# Fitting a nanobody to the helices of ribosomal protein uL29

A helical surface that mixes carboxylates with nonpolar side chains poses a double problem. A binder must cover the greasy patches to exclude water, yet supply hydrogen bonds or countercharges to any acidic group it buries along the way. The large ribosomal subunit protein uL29 from Gemmatimonadota presented such a surface to a 126-residue nanobody.

Target sequence: MNAQEIRDLTDDEIDVQIETARTELFDLRFRASFEETDTGMIGKTRRLVARLMTIRHERKQVGDTDG

Starting nanobody: QVQLVESGGGPVEAGGSLRLSCAASGRTASIIATAWFRQAPGKEREFLSVLSATGLIKSIADSVKGRFTMSRDPAKITVYLQMNGLKPEDTAVYYCAAATSYRGGYFTDPEDYDDWGQGTQVTVSS

The two are predicted to dock like this:
């Protein structure tokens, strides 16, 4: 999911994406060793979470300013 | 609100192959998981396969493992179910489903899914 696709999501939808991806990452670390886990996908997912949180933070700053 | 349209079903001889497609439209960026289910007459919907949007959750039901493969196009708007070695017991309506809300777990229950396609009939003759 690229930045443009993320900007098309509502705040609630961004929160769902973050929650789901973080839970998947957390579960993967504890489940360990599901044989076909691609470590490249873990990195991509971490970067996706960072991007989602950046855009969410950006929206909260606009909503928190006297704008 | 994601609209899903399955295609590729039909009659096929035992041992044959079919490739089902599921095209998504609408708010497709909101999808967190896409799955295939099937329902034979008089039975409950059976989970077949799931891919989460991140790709970290991917699984396939033991009953079809080795014969069925789920995949997704690079744009993530179309998912596929490649079905090989088809048997008469695979006769069912095949459904595509998309989740846009998260309820915990691994997306293997029909109740995890918010939007459903109309289904496509697969009939395997002996």

Residues are numbered sequentially along each chain, without an antibody numbering scheme. All structures and binding outcomes here were computed, and none was measured in an experiment.

At the start, the nanobody's CDR1 loop lay against target D8, E13, V16, Q17 and T20. CDR2 met target E24 and a largely nonpolar patch around L28 and M41, while CDR3 reached E19, T20, T23 and R31. Each variant was made from, and compared with, the best design so far, called the template. Every swap was in the nanobody.

## 1. I to Y at position 32, L to N at position 56

Predicted affinity fell with this pair of swaps. In the template, I32 of CDR1 rested on target V16 and T20, and L56 of CDR2 nestled among target E24, L25, L28, M41, I42 and T45. The variant could not be placed reliably. A polar amide may have suited that greasy patch poorly, or tyrosine may have been too bulky.

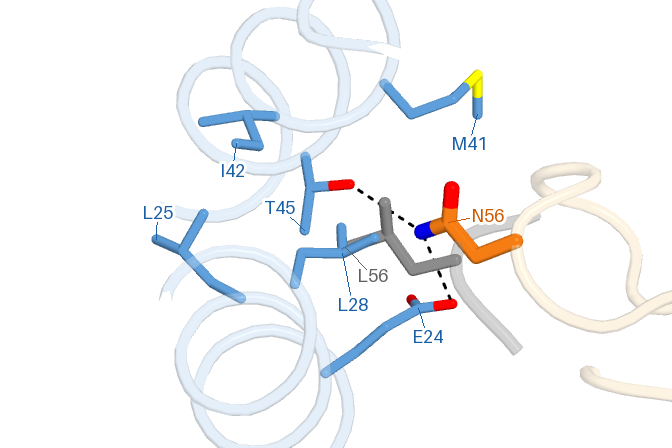
L to N at position 56, with the old side chain in gray, the new one in orange and target residues including E24, L28 and M41 in blue. The close-ups each come from a single predicted structure, whose polar contacts are dashed; the text counts only contacts that most of the models share.

## 2. S to K at position 30

Predicted binding was essentially unchanged. S30 in CDR1 lay against target E13. Lysine kept that contact and added a salt bridge to E13 and a backbone hydrogen bond to target Q17. Exposed ion pairs often barely repay the cost of shedding water, which may be why nothing was gained. Serine stayed in the template.

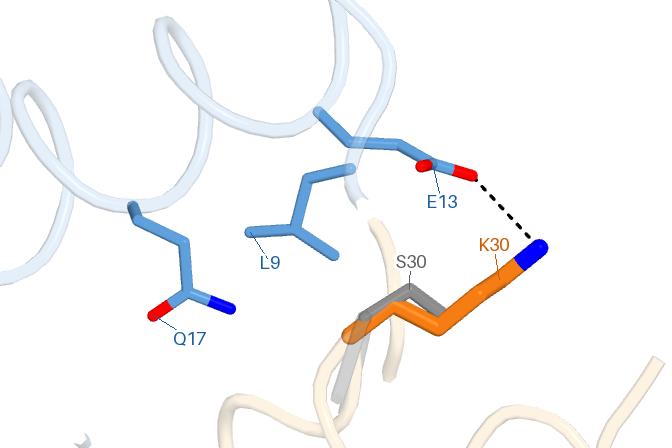
S to K at position 30, with target L9, E13 and Q17.

## 3. L to Y at position 56, F to L at position 107

These swaps were predicted to weaken binding greatly. L56 had covered the patch around target L28 and M41, whereas F107 in CDR3 only grazed target T20 and E24. No dependable bound structure emerged. Tyrosine may have crowded the patch, although phenylalanine might also have been supporting its own loop.

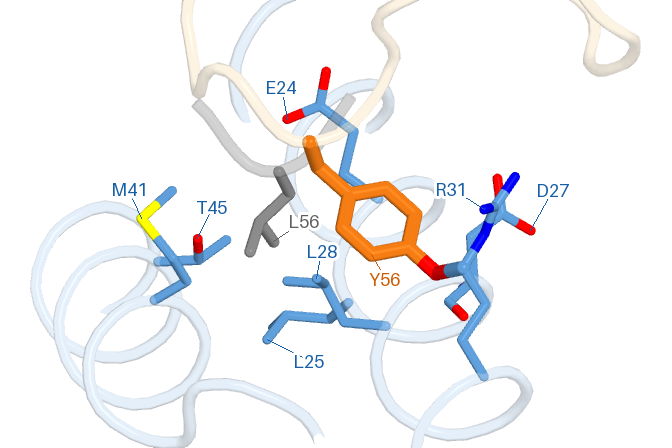
L to Y at position 56, with target residues including E24, L28 and M41.

## 4. S to R at position 30, S to G at position 52

Predicted affinity dropped sharply. S30 had touched target E13, and S52 in CDR2 had hydrogen-bonded to target E24. The variant's placement was uncertain. Since another positive residue was tolerated at position 30, glycine's lack of a hydroxyl for E24 was the likelier cause, but neither swap was tested alone.

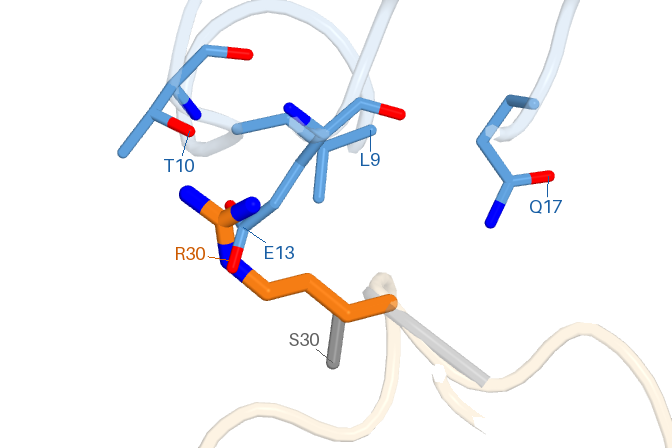
S to R at position 30, overlaid on the template's pose, with target L9, T10, E13 and Q17.

## 5. A to S at position 29

This swap left predicted binding about where it was. Alanine and serine at this CDR1 position made the same backbone hydrogen bond to target Q17. That bond needed no particular side chain, and the added hydroxyl found no partner on the target. The template kept alanine.

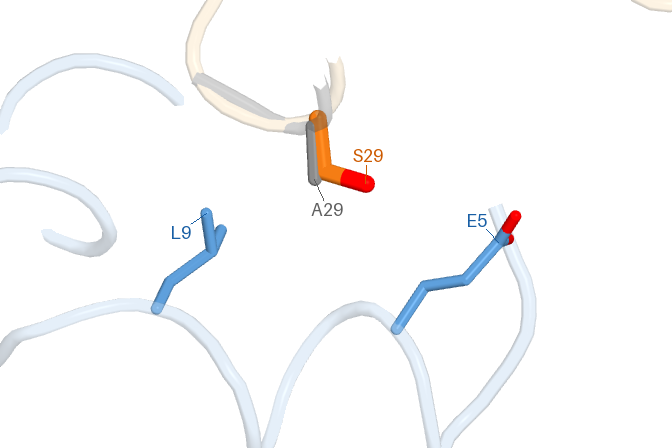
A to S at position 29, with target E5 and L9.

## 6. S to R at position 30, Y to E at position 102

Predicted binding was reduced. Besides altering the residue beside target E13, the variant removed the CDR3 ring that lay across target E19, T20 and T23. Its binding mode was unresolved. Glutamate offered less flat surface and may have been repelled by E19, though arginine could have contributed.

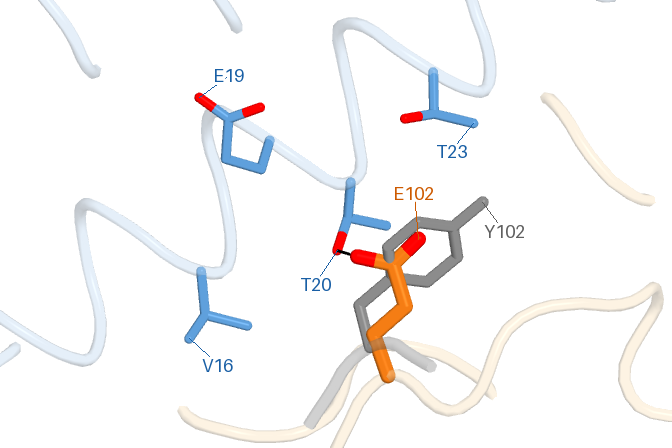
Y to E at position 102, with target V16, E19, T20 and T23.

## 7. I to P at position 57, S to L at position 101

Together these swaps lowered predicted affinity. I57 in CDR2 had leaned on target E24, and S101 in CDR3 had only brushed target V16. The variant had no convincing placement. Proline restricts the backbone and might have distorted CDR2, or leucine might have lacked room.

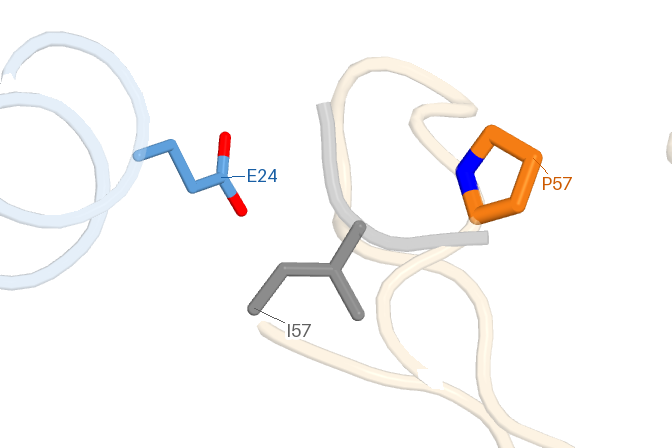
I to P at position 57, with target E24.

## 8. S to H at position 52, Y to D at position 102

A large loss of predicted affinity followed. S52 had bonded to target E24 and Y102 had covered target E19, T20 and T23, but the new contacts could not be established. Histidine may have been too large for the serine's space, and aspartate may have put like charges together near E19.

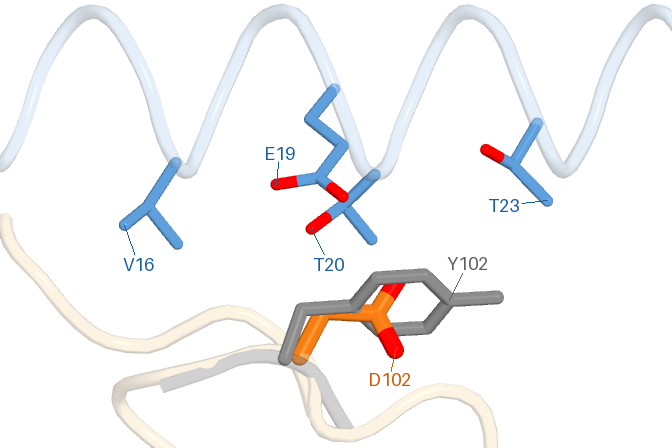
Y to D at position 102, overlaid on the template's pose, with target V16, E19, T20 and T23.

## 9. I to Y at position 32, T to S at position 54

Predicted binding was much reduced. I32 had sat on target V16 and T20, while T54 in CDR2 had hydrogen-bonded to target E24 and pressed against both E24 and T45. No trustworthy complex was obtained. Both variants carrying Y32 fared poorly, hinting at limited room there, but each included another swap.

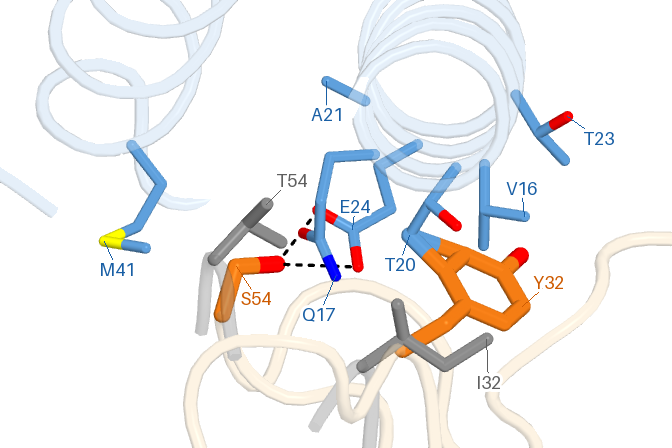
I to Y at position 32 and T to S at position 54, with target residues including V16, T20 and E24.

## 10. R to I at position 27

This single swap was predicted to weaken binding severely. The nanobody's R27, in CDR1, had formed a salt bridge with target E13 and a hydrogen bond to the backbone of target D8. Isoleucine's side chain could do neither, and the variant found no well-defined position. The arginine probably anchored this end of the interface.

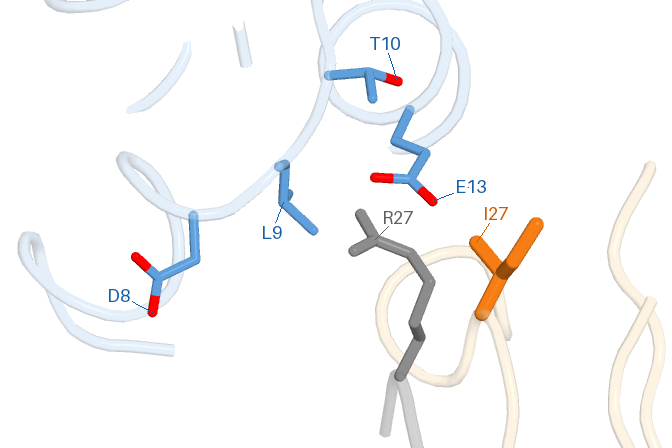
R to I at position 27, with target D8, L9, T10 and E13.

## 11. A to N at position 29, G to Y at position 55

Predicted affinity rose. N29 kept the backbone hydrogen bond to target Q17 and also reached target E5. In CDR2, where glycine had scarcely met target M41, tyrosine now lay against it, a pairing of ring and methionine common in proteins. Either new contact could have accounted for the gain. This variant became the template.

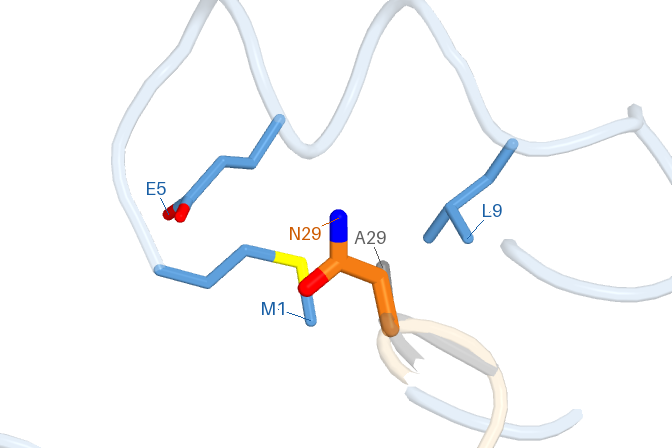
A to N at position 29, with target M1, E5 and L9.

## 12. K to D at position 58

Predicted affinity fell steeply. K58 in CDR2 had made only glancing contact with target T37 and D38, and aspartate made no lasting contact at all. So small a change in contacts did not explain the loss. Charges act at a distance, however, so attraction to D38 and the acidic surface may have turned into repulsion.

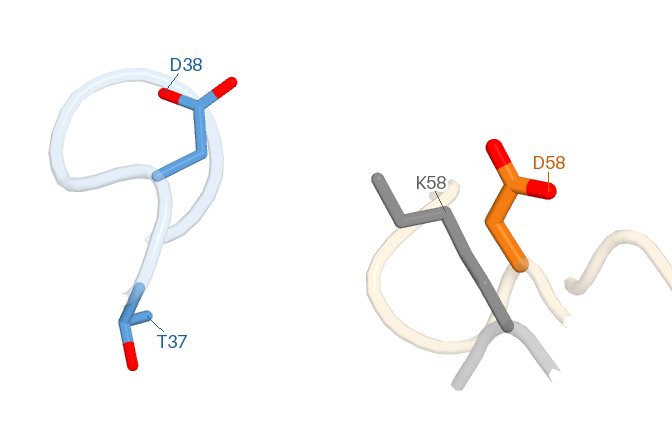
K to D at position 58, with target T37 and D38.

## 13. T to S at position 54

On its own, this swap reduced predicted binding. Serine preserved the hydrogen bond to target E24 and the contact with target T45, but no longer packed against E24. Threonine's methyl group apparently mattered, perhaps by filling space and holding the hydroxyl in position.

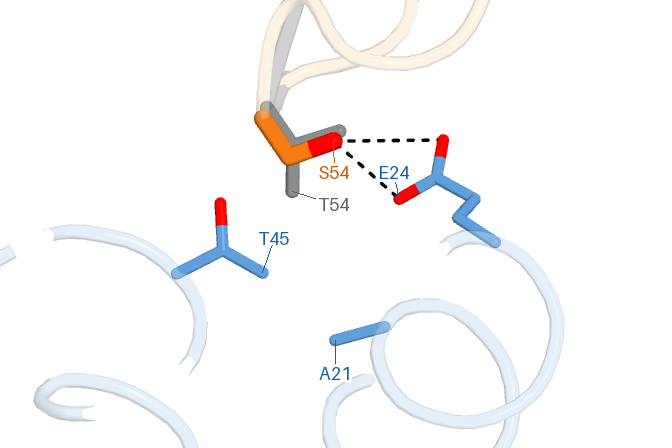
T to S at position 54, with target A21, E24 and T45.

## 14. S to R at position 52

Arginine here was predicted to weaken binding markedly. It replaced the small hydroxyl bonded to target E24, and despite its complementary charge the variant could not be positioned with confidence. Along with the glycine and histidine variants, this suggested a need for a hydrogen-bond donor that was also compact.

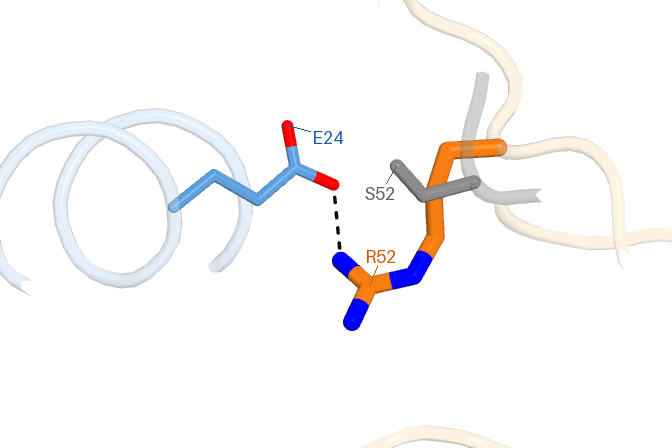
S to R at position 52, with target E24.

## 15. L to V at position 56, Y to V at position 106

Predicted binding was improved. V56 still touched target E24, L28 and M41 but gave up L25, I42 and T45. Y106 in CDR3 had by now only skimmed target D27, and V106 had no persistent contact. Also lost were the backbone hydrogen bond from nanobody I31 to target Q17, the contact of T54 with target T45, and that of Y55 with target M41.

These losses did not explain the gain. Smaller side chains may have let the loops settle more comfortably, but neither swap could be credited alone. Both passed into the template.

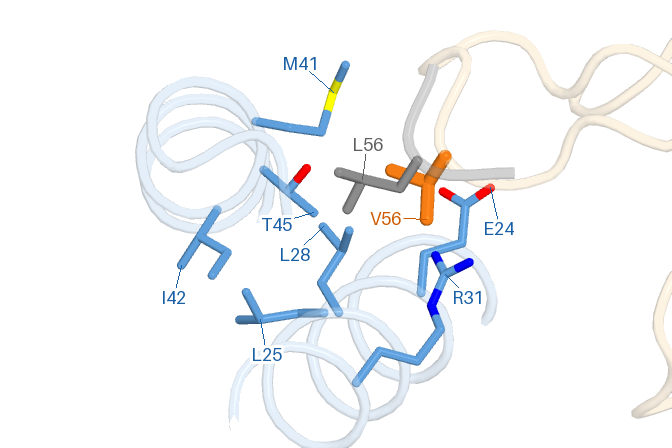
L to V at position 56, with target residues including E24, L28 and M41.

## 16. I to Q at position 32, Y to I at position 102

The variant's predicted affinity was far lower. I32 and Y102 had both rested on target T20, with I32 also covering V16 and Y102 covering E19 and T23. No reliable arrangement replaced those contacts. Glutamine may have been too polar for its site, or isoleucine too small to replace the ring.

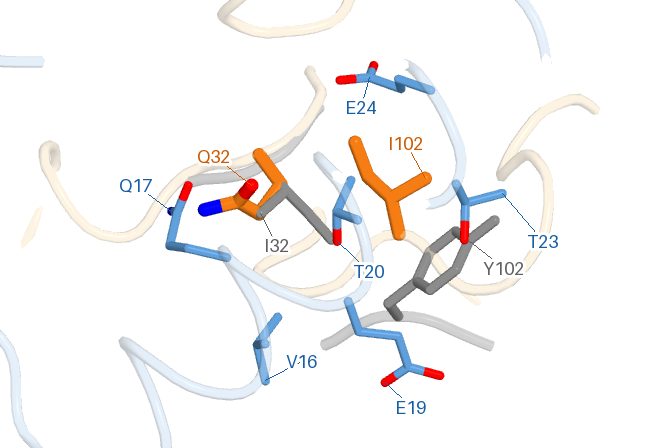
I to Q at position 32 and Y to I at position 102, overlaid on the template's pose, with target residues including V16, E19, T20 and T23.

## 17. I to F at position 57

Phenylalanine was predicted to strengthen binding. Isoleucine had touched only target E24, whereas the ring spread across target T23, E24 and D27. It probably covered the nonpolar portions of these polar side chains, which lie together on one face of the helix. The swap was kept.

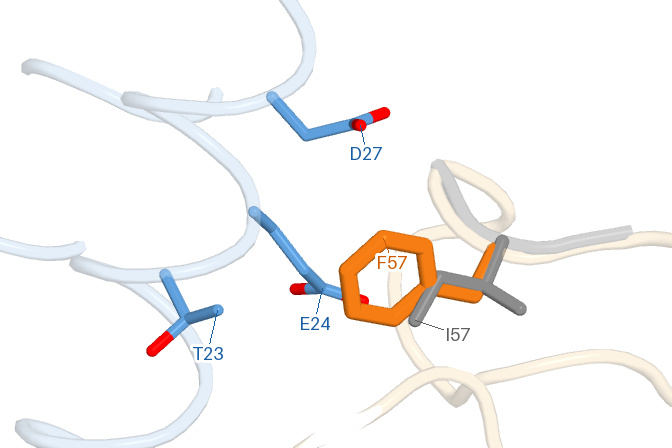
I to F at position 57, with target T23, E24 and D27.

## The resulting design

Variant 17 was the best overall, carrying N29, Y55, V56, F57 and V106. Its predicted binding was far better than that of the starting nanobody, although the modelled interface was only moderately confident. In that model, V56 also made a backbone hydrogen bond to target R31, and F107 rested on target T20.

Final nanobody: QVQLVESGGGPVEAGGSLRLSCAASGRTNSIIATAWFRQAPGKEREFLSVLSATYVFKSIADSVKGRFTMSRDPAKITVYLQMNGLKPEDTAVYYCAAATSYRGGVFTDPEDYDDWGQGTQVTVSS

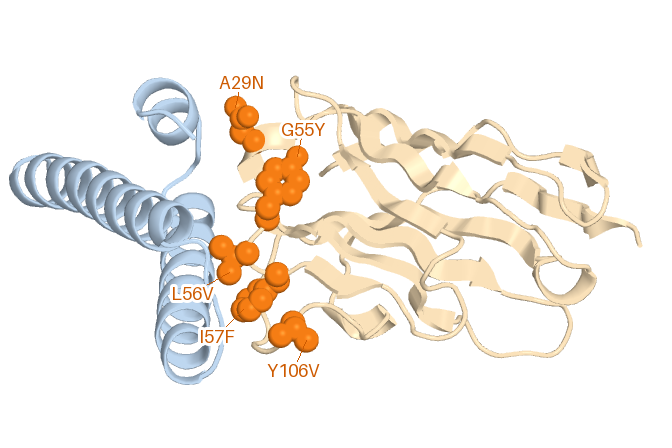
The whole final complex, with the target in pale blue, the nanobody in pale orange and side chains that differ from the start as orange spheres.

## What this target wants from a binder

The predictions favored specific partners for the target's carboxylates: arginine at nanobody position 27 for target E13 and the D8 backbone, and serine at 52 with threonine at 54 for target E24. They also favored keeping lysine at 58, near target D38.

For packing, the clearest predicted preference was phenylalanine at 57, across target T23, E24 and D27. Evidence from paired swaps more tentatively favored isoleucine at 32 on target V16 and T20, a compact aliphatic residue at 56 on target L28 and M41, and tyrosine at 102 over target E19, T20 and T23. N29 with Y55, and V56 with V106, were supported only as pairs.

The predictions argued against removing the arginine at 27, placing a large residue at 52, trimming the threonine at 54, and introducing an acid at 58 or, less certainly, at 102. An added salt bridge at position 30 brought no predicted benefit, so the fit of each contact appeared to matter more than how many there were.